Target, a DUF2294 family protein from an Actinomycetes bacterium: MPTTNQGARRADELRAISDAISRITRDGTGRGPVHARAIRDDDAVVVLLSGGLTKGEQSLVDDGRPDAVLALRREFQDLLRPEYVAAVEEITGRRVVTFMSTNTTMPDHAAEIFLLGDALEPAPDAG

Starting antibody Fv, numbered sequentially along each chain: VH: EVQLVESGGGLVRPGRSLRLSCTVSGFTFSSYNMSWVRQAPGKGLEWISFIRIKRFFGTKEYAASVKGRFTISRDDSKNIAYLQMNSLKTEDTAVYYCTRNGSEFIGGRYLGGMFVWGQGTTVTVSS VL: DIQMTQSPSSLSASVGDRVTITCRTSQDIRYELAWYQQKPGKAPKLLIFDADYLQTGVPSRFSGSGSGTVFTLTISSLQPEDFAAYYCQQDFDWPYTFGQGTRLEIK

The two are predicted to dock like this:
């Protein structure tokens, strides 16, 4: 018996996306964001993050070396890309065609952006 | 079947060392982060350590109560996680559980917590 | 460290009762909270993750709610097998921490 409400499912989906991205970030870097929020329009998912810099990274920013932090963040985002993409594909049921990532340091914000393509094959469901 | 089996517990005097092992089977060990959780007699649960997969550089996290004395490690070729416990104290007396962390989707959600637990091994530190 | 305080620390109840256990956190953890059940001599078992998502195989009489700093676990009609210890746990930030536990005993 299908009980899924499309509007309620989308809200649950966005929460699942922001939670997954936060957990993957924490698992990989040792520091999860303080705040994460997912936004979706048809073919795009954007996850906005804040408070994700480590203490060491924040010290570099405070010492006037934000370019070093931004370069490190690009490397980490490349490293985490497979897990981010897999999470979004699993949750949305759609293929991620493009992943884009960017950061600022003052303030400490990140955006993880996923452009969606064709639907993936649905998981088996006998019901 | 997914299985975690702890071993190496026993009775030791304060100040001594002991190494616990967690032998895993039924899943690709190198793909999962691992934790140790302990429970003193008649007390609650205390998370004490976490180790990431090699892809995330095998980095580690510790509770303040064990930091500097305990070392978590893993040998992916043998499917074993370890907890080296040095400078043992009577307050380290507990049942020690290993757990598999993260990297699962359940019901469209990314599970980052401690989903799979071993049976535990008992460490008694007594003069 | 994020401190987790459960209330009550213990309670006695009868089969068929509705019980509610509360977990309060020392800071906003969004909804990154899990509930575990532990029977004597056994490892803990995950009941609920992300505050309100019921783990597969857990009876529907268990439910979770809350976000931010206050979370609840509710058992709508106690069964004999539900008498156990219950723990909340946050996975928002390191170190992971548990509540002190709630012992649910048969009256």
């Amino acid at each position: 018996m299908p009980t899924t409400n499309q509007g309620a499912r989308r809200a649950d989906e966005l929460r699942a996306i922001s939670d997954a991205i936060s957990r993957i970030t924490r698992d990989g870097t040792g520091r999860g964001p303080v705040h994460a929020r997912a936004i979706r329009d048809d073919d795009a998912v954007v996850v906005l993050l804040s408070g994700g810099l480590t203490k060491g990274e924040q010290s570099l920013v405070d010492d006037g070396r934000p370019d070093a932090v931004l370069a490190l963040r690009r490397e980490f985002q490349d490293l985490l890309r497979p897990e981010y993409v897999a999470a979004v594909e699993e949750i949305t049921g759609r293929r991620v065609v493009t992943f884009m990532s960017t950061n600022t340091t003052m303030p400490d914000h990140a955006a993880e952006i996923f452009l969606l393509g064709d639907a993936l094959e649905p998981a088996p469901d006998a019901g | 079947e997914v299985q975690l089996v702890e071993s190496g517990g026993g009775l030791v005097r304060p100040g001594r060392s002991l190494r616990l092992s967690c032998t895993v089977s039924g899943f690709t060990f190198s793909s999962y982060n691992m934790s140790w959780v302990r429970q003193a007699p008649g007390k609650g649960l205390e998370w004490i350590s976490f180790i990431r997969i090699k892809r995330f550089f095998g980095t580690k996290e510790y509770a303040a109560s064990v930091k500097g004395r305990f070392t978590i490690s893993r040998d992916d070729s043998k499917n074993i996680a370890y907890l080296q416990m040095n400078s043992l104290k009577t307050e380290d007396t507990a049942v020690y559980y290993c757990t598999r962390n993260g990297s699962e989707f359940i019901g469209g959600r990314y599970l980052g917590g401690m989903f799979v637990w071993g049976q535990g091994t008992t460490v008694t530190v007594s003069s | 460290d994020i401190q987790m305080t459960q209330s009550p620390s213990s309670l006695s109840a009868s089969v068929g009762d509705r019980v509610t256990i509360t977990c309060r956190t020392s800071q906003d953890i969004r909804y990154e909270l899990a509930w575990y059940q532990q029977k004597p001599g056994k490892a803990p078992k995950l009941l609920i993750f992300d505050a309100d998502y019921l783990q597969t195989g857990v009876p529907s009489r268990f439910s979770g709610s809350g976000s931010g700093t206050v979370f609840t676990l509710t058992i709508s009609s106690l069964q004999p097998e539900d008498f156990a210890a219950y723990y909340c746990q946050q996975d928002f930030d390191w170190p992971y921490t548990f509540g002190q536990g709630t012992r649910l005993e048969i009256k």

The site comprised a helical stretch of the target from A16 to T29, the loop leading from there to H35, and a second helical stretch from L79 to I91. It offered charged side chains, including R23, R26, D27 and E83, beside nonpolar surface. The starting Fv served as the first reference, and each candidate was built from the best design so far. All structures and binding effects were computed, not measured, and may be mistaken.

## Candidate 1

Heavy-chain R52->W / light-chain D50->Q was predicted to weaken binding greatly. No reliable pose emerged. Heavy-chain R52 had hydrogen-bonded to the backbone of target R26 and D27, and light-chain D50 had formed a salt bridge with target R23. Either loss could have mattered.

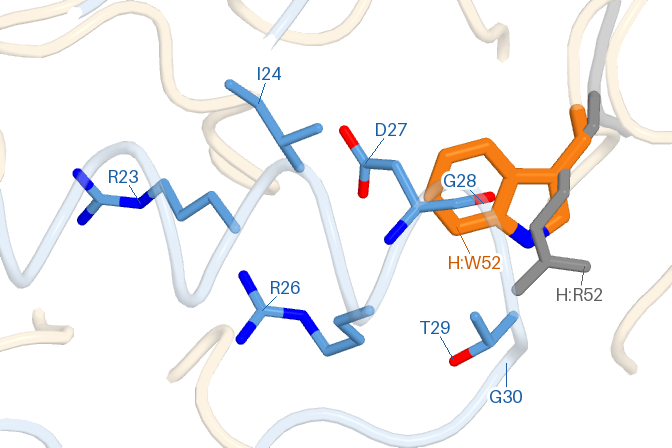
Heavy-chain R52->W laid onto the earlier pose near target R26 and D27, with the old side chain gray, the new orange and target residues blue. These views use one predicted model apiece and draw its polar contacts as dashes; the text counts only contacts that most of the models share.

## Candidate 2

Heavy-chain S103->G / G112->S / F115->L ranked higher and became the reference. Heavy-chain G112 had only grazed target R23, whereas serine hydrogen-bonded to target R26 and D27. Positions 103 and 115 made no lasting contact before or after. The small hydroxyl side chain was a plausible contributor, although it was not tested alone.

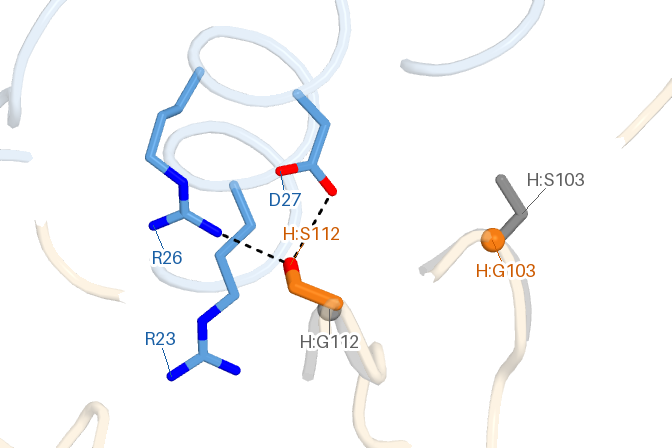
Heavy-chain G112->S / S103->G with target R23, R26 and D27.

## Candidate 3

With light-chain D50->E / W94->Q, predicted affinity fell. Glutamate preserved the salt bridge to target R23, but also the proximity to the like-charged target D19. Glutamine gave up tryptophan's packing against target R26, perhaps the greater cost.

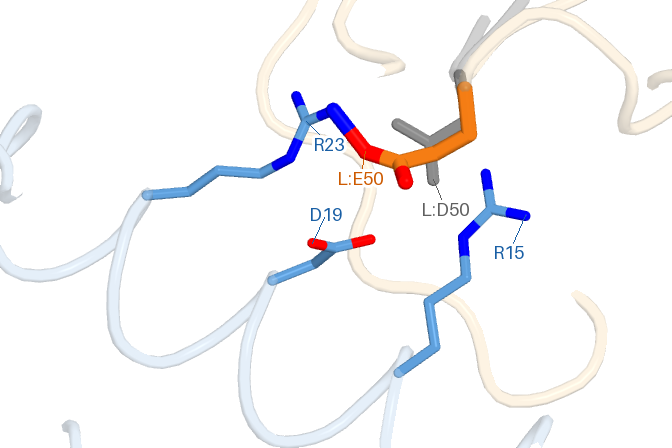
Light-chain D50->E with target R15, D19 and R23.

## Candidate 4

Heavy-chain G108->L / light-chain Y31->M was predicted to strengthen binding and was carried forward. Leucine, like glycine, merely brushed target A16 and I91, while methionine lost tyrosine's packing on target R15 and D19. Light-chain R30 exchanged a salt bridge with target D19 for a hydrogen bond to the target V34 backbone. These contacts did not clearly explain the gain.

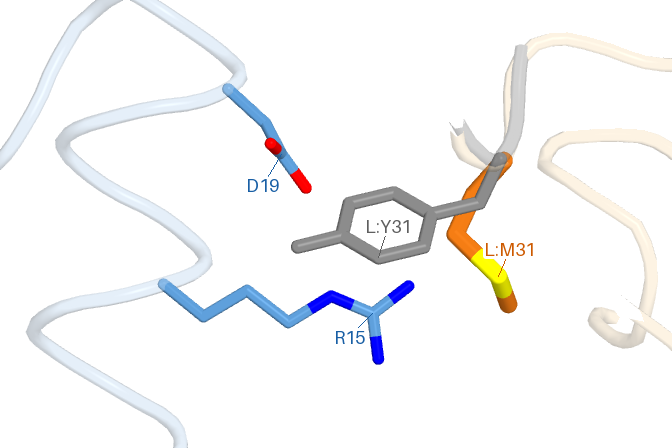
Light-chain Y31->M with target R15 and D19.

## Candidate 5

Heavy-chain R52->T / light-chain R30->I / W94->E ranked far lower. Threonine hardly reached target D27 and G28, and arginine's backbone hydrogen bonds disappeared. Isoleucine packed on target V34 instead of hydrogen-bonding to it, and glutamate traded packing on target R26 for backbone bonds to target G30 and K55. The new contacts apparently could not replace the old.

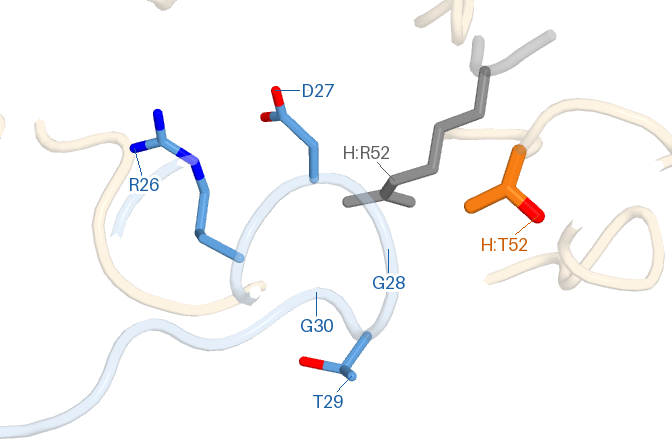
Heavy-chain R52->T with target R26 through G30.

## Candidate 6

For heavy-chain N33->S / Y110->F / light-chain M31->Q, predicted binding was much weaker. The complex could not be modelled with confidence. Only heavy-chain Y110 had made substantial contact, lying against target A20, R23 and I24, but the cause remained unresolved.

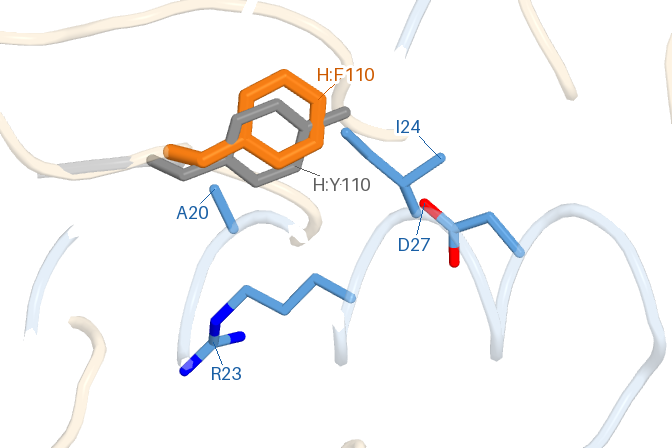
Heavy-chain Y110->F with target A20, R23, I24 and D27.

## Candidate 7

Predicted affinity fell sharply with heavy-chain R55->F / F105->I / light-chain W94->F. No dependable pose was found. The edits removed the arginine paired with target E83, the ring covering target A20, A87, E90 and I91, and the tryptophan against target R26. Their separate costs were unknown.

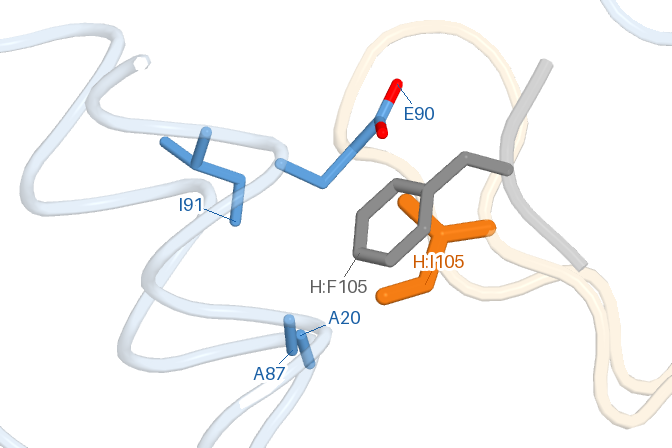
Heavy-chain F105->I laid onto the earlier pose, with target A20, A87, E90 and I91.

## Candidate 8

Heavy-chain F56->Y / Y110->F ranked much lower. Tyrosine at 56 still packed on target G28, L79 and L80 and added a hydrogen bond to target E83, while phenylalanine at 110 kept the old contacts. However, heavy-chain R52 and S112 lost hydrogen bonds to target R26. Adding one hydroxyl and removing another may have disturbed the neighboring polar network.

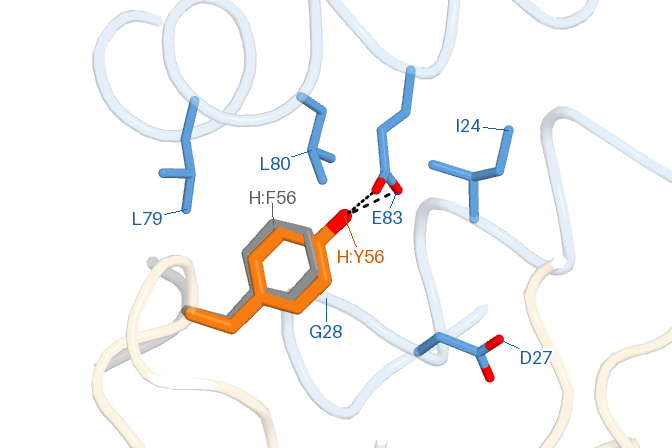
Heavy-chain F56->Y with target D27, G28, L79, L80 and E83.

## Candidate 9

Heavy-chain F56->W / F57->Q / S112->G was predicted to weaken binding. Tryptophan extended phenylalanine's packing to target E83, but glutamine left target L79, and glycine could not hydrogen-bond to target R26 and D27 as serine had. Those losses probably outweighed the larger ring.

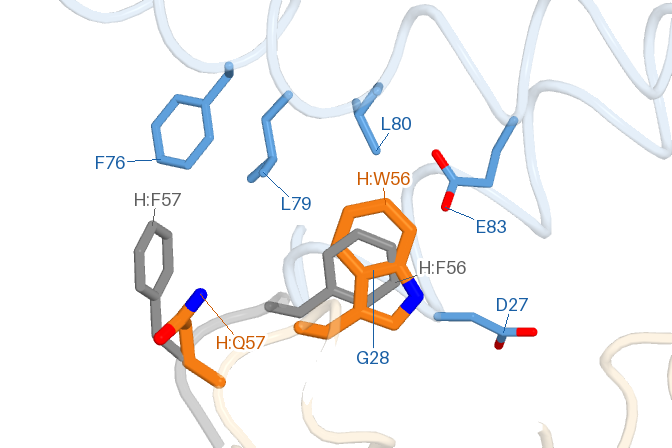
Heavy-chain F56->W / F57->Q with target G28, L79, L80 and E83.

## Candidate 10

With heavy-chain F50->Y / R55->L / S112->G, predicted binding was far weaker. The pose shifted. Tyrosine gained a hydrogen bond to target D27, but serine's bonds vanished. Leucine packed on target E83 without arginine's salt bridge or its bond to the target L79 backbone, suggesting that nonpolar contact was a poor substitute there.

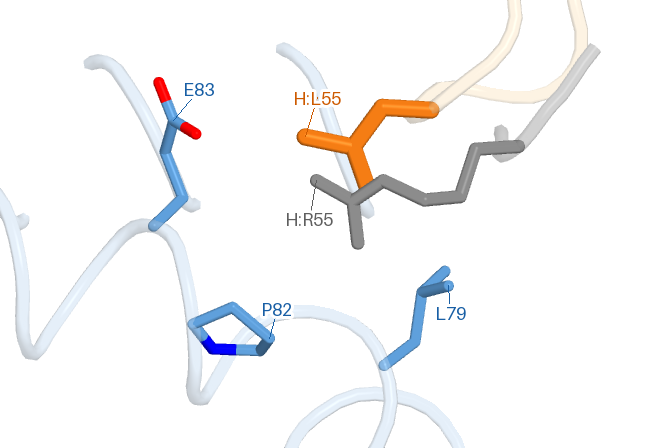
Heavy-chain R55->L with target L79, P82 and E83.

## Candidate 11

Heavy-chain S112->Y / light-chain R30->G / M31->Y was predicted to weaken binding severely. Tyrosine at 112 packed on target R23 instead of bonding to target R26 and D27, possibly because its hydroxyl lay too far from the main chain. Glycine lost arginine's bond to target V34, while the restored light-chain Y31 again met target R15.

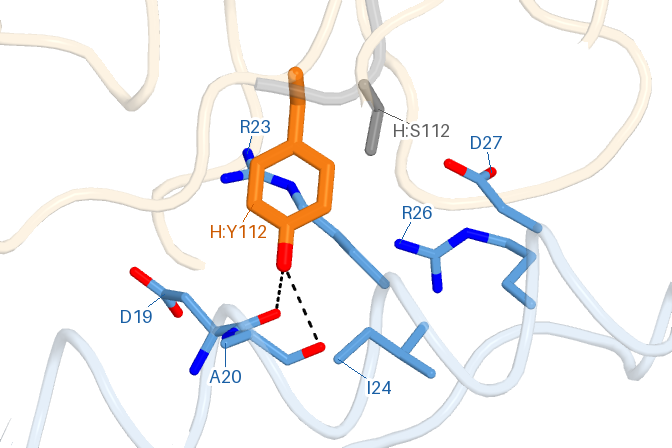
Heavy-chain S112->Y with target R23, R26 and D27.

## Candidate 12

Heavy-chain R52->L / L108->I ranked lower. Isoleucine packed more fully than its predecessor, against target D12, E13, A16 and I91. Leucine at 52 rested on target G28 and T29, but its side chain could donate no hydrogen bonds to the target backbone, a likely reason for the decline.

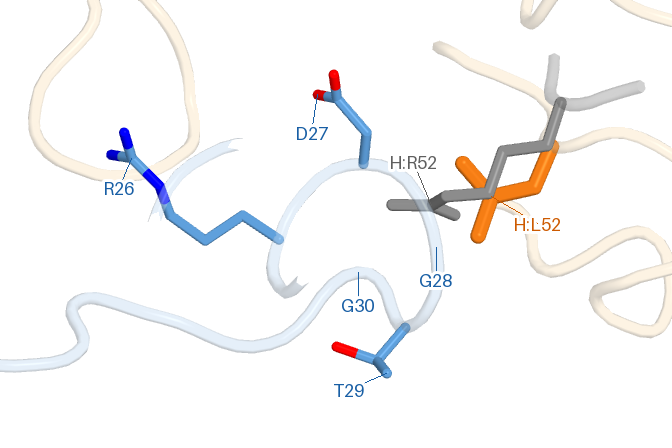
Heavy-chain R52->L with target R26 through G30.

## Candidate 13

Predicted affinity fell steeply with heavy-chain N33->R / light-chain D50->E. The model gave no trustworthy pose. Glutamate had retained the salt bridge to target R23 in candidate 3, so the long arginine, replacing an asparagine that just grazed target D27, was a tentative suspect.

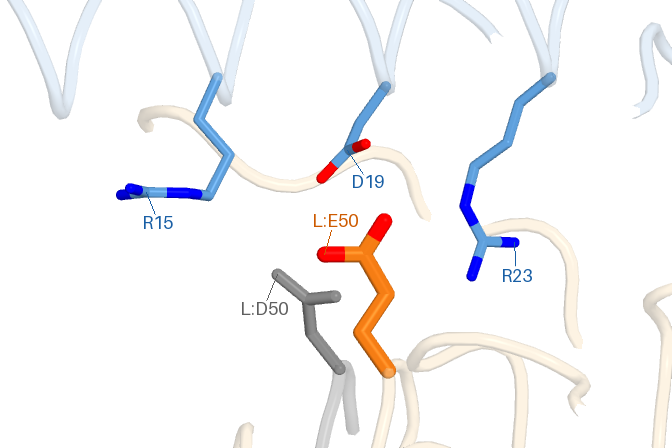
Light-chain D50->E with target R15, D19 and R23.

## Candidate 14

Light-chain M31->R / D91->W left predicted binding about the same, and the reference stood. Position 31 still made no persistent contact. Position 91 bonded to target R26 through its own backbone, which may explain why so different a side chain was tolerated.

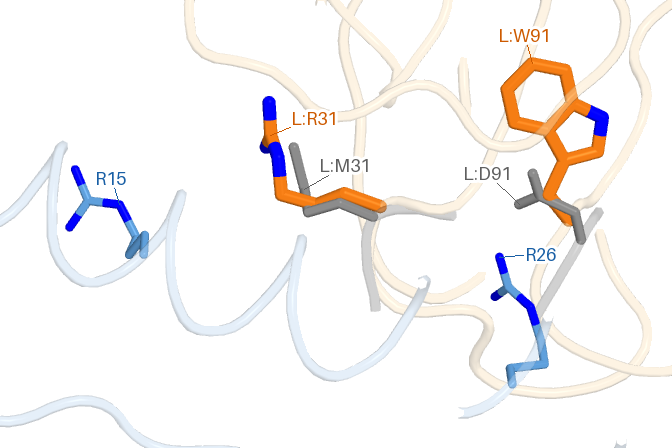
Light-chain D91->W / M31->R with target R15 and R26.

## Candidate 15

With light-chain D91->P / D93->L, predicted affinity rose, and this candidate became the reference. Proline kept the backbone bond to target R26. Leucine only skimmed target G32 and P33, whereas aspartate had packed on P33, and heavy-chain F56 gained contact with target E83. Stiffening the loop or removing unpaired charges might have helped, but the contacts did not settle this.

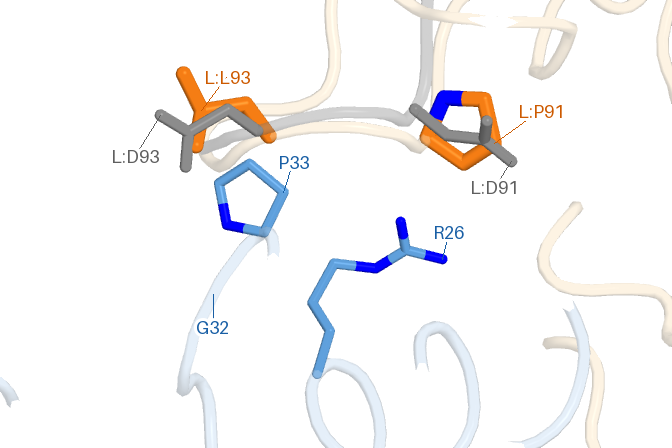
Light-chain D91->P / D93->L with target R26, G32 and P33.

## Candidate 16

Heavy-chain F56->D / S112->R ranked far lower. The Fv adopted a different pose, with aspartate against target R95 and arginine paired with target D43 but close to the like-charged target R40 and R94. The original site probably could not accommodate charges in place of a packing ring and a small hydroxyl.

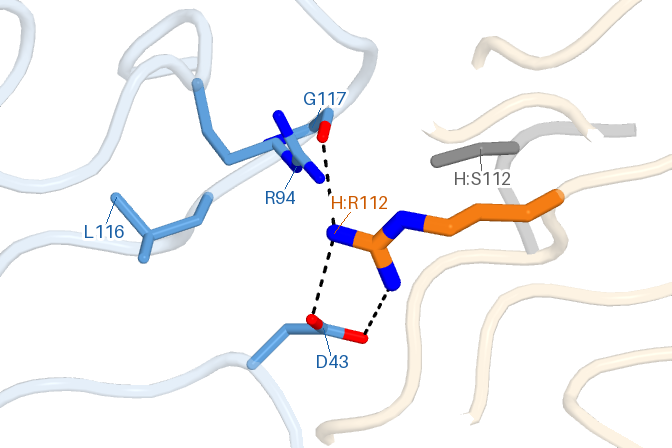
Heavy-chain S112->R with target D43, R94, L116 and G117, the old binder laid onto the new pose.

## Candidate 17

For heavy-chain R55->I / F56->R, predicted binding was much weaker. No credible pose was obtained. The edits took away the charge facing target E83 and put one where a ring had packed on target L79 and L80, plausibly mismatching both surfaces.

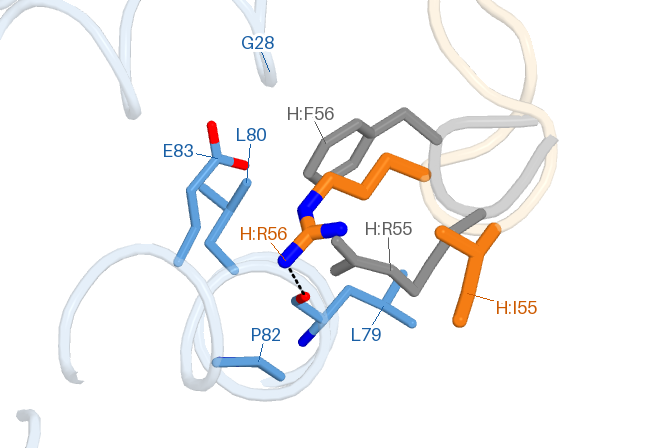
Heavy-chain R55->I / F56->R with target G28, L79, L80, P82 and E83.

## The resulting design

Candidate 15 was the best overall and ranked far above the start, with a confidently modelled interface. It carried heavy-chain S103->G / G108->L / G112->S / F115->L and light-chain Y31->M / D91->P / D93->L.

Its sequence: VH: EVQLVESGGGLVRPGRSLRLSCTVSGFTFSSYNMSWVRQAPGKGLEWISFIRIKRFFGTKEYAASVKGRFTISRDDSKNIAYLQMNSLKTEDTAVYYCTRNGGEFIGLRYLSGMLVWGQGTTVTVSS VL: DIQMTQSPSSLSASVGDRVTITCRTSQDIRMELAWYQQKPGKAPKLLIFDADYLQTGVPSRFSGSGSGTVFTLTISSLQPEDFAAYYCQQPFLWPYTFGQGTRLEIK

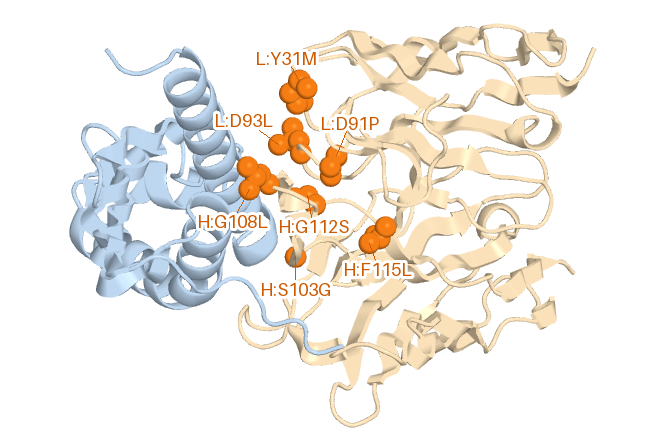
The final complex, with the target pale blue, the binder pale orange and the changed side chains as orange spheres.

The predictions favored a polar network around target R23, R26 and D27. It used heavy-chain R52 as a long donor to the target backbone, a small hydroxyl at heavy-chain 112, and acidic light-chain E32 and D50 opposite the target's arginines. Light-chain P91 and F92 bonded to target R26 through their backbones, and light-chain R30 reached target V34 and H35.

Around this network, the predictions favored aromatic packing: heavy-chain F56 and F57 at target L79, F105 at target A87 and I91, and Y110 at target A20 and I24. Heavy-chain R55 supplied the positive charge for target E83.

Because edits always came in groups, individual preferences remained inferences. The predictions argued against replacing heavy-chain R52, R55 or Y110, or light-chain W94, and against charge at heavy-chain 56 or bulk at heavy-chain 112. Light-chain 31 and 91, whose side chains made no steady contact in the later references, appeared to offer more freedom.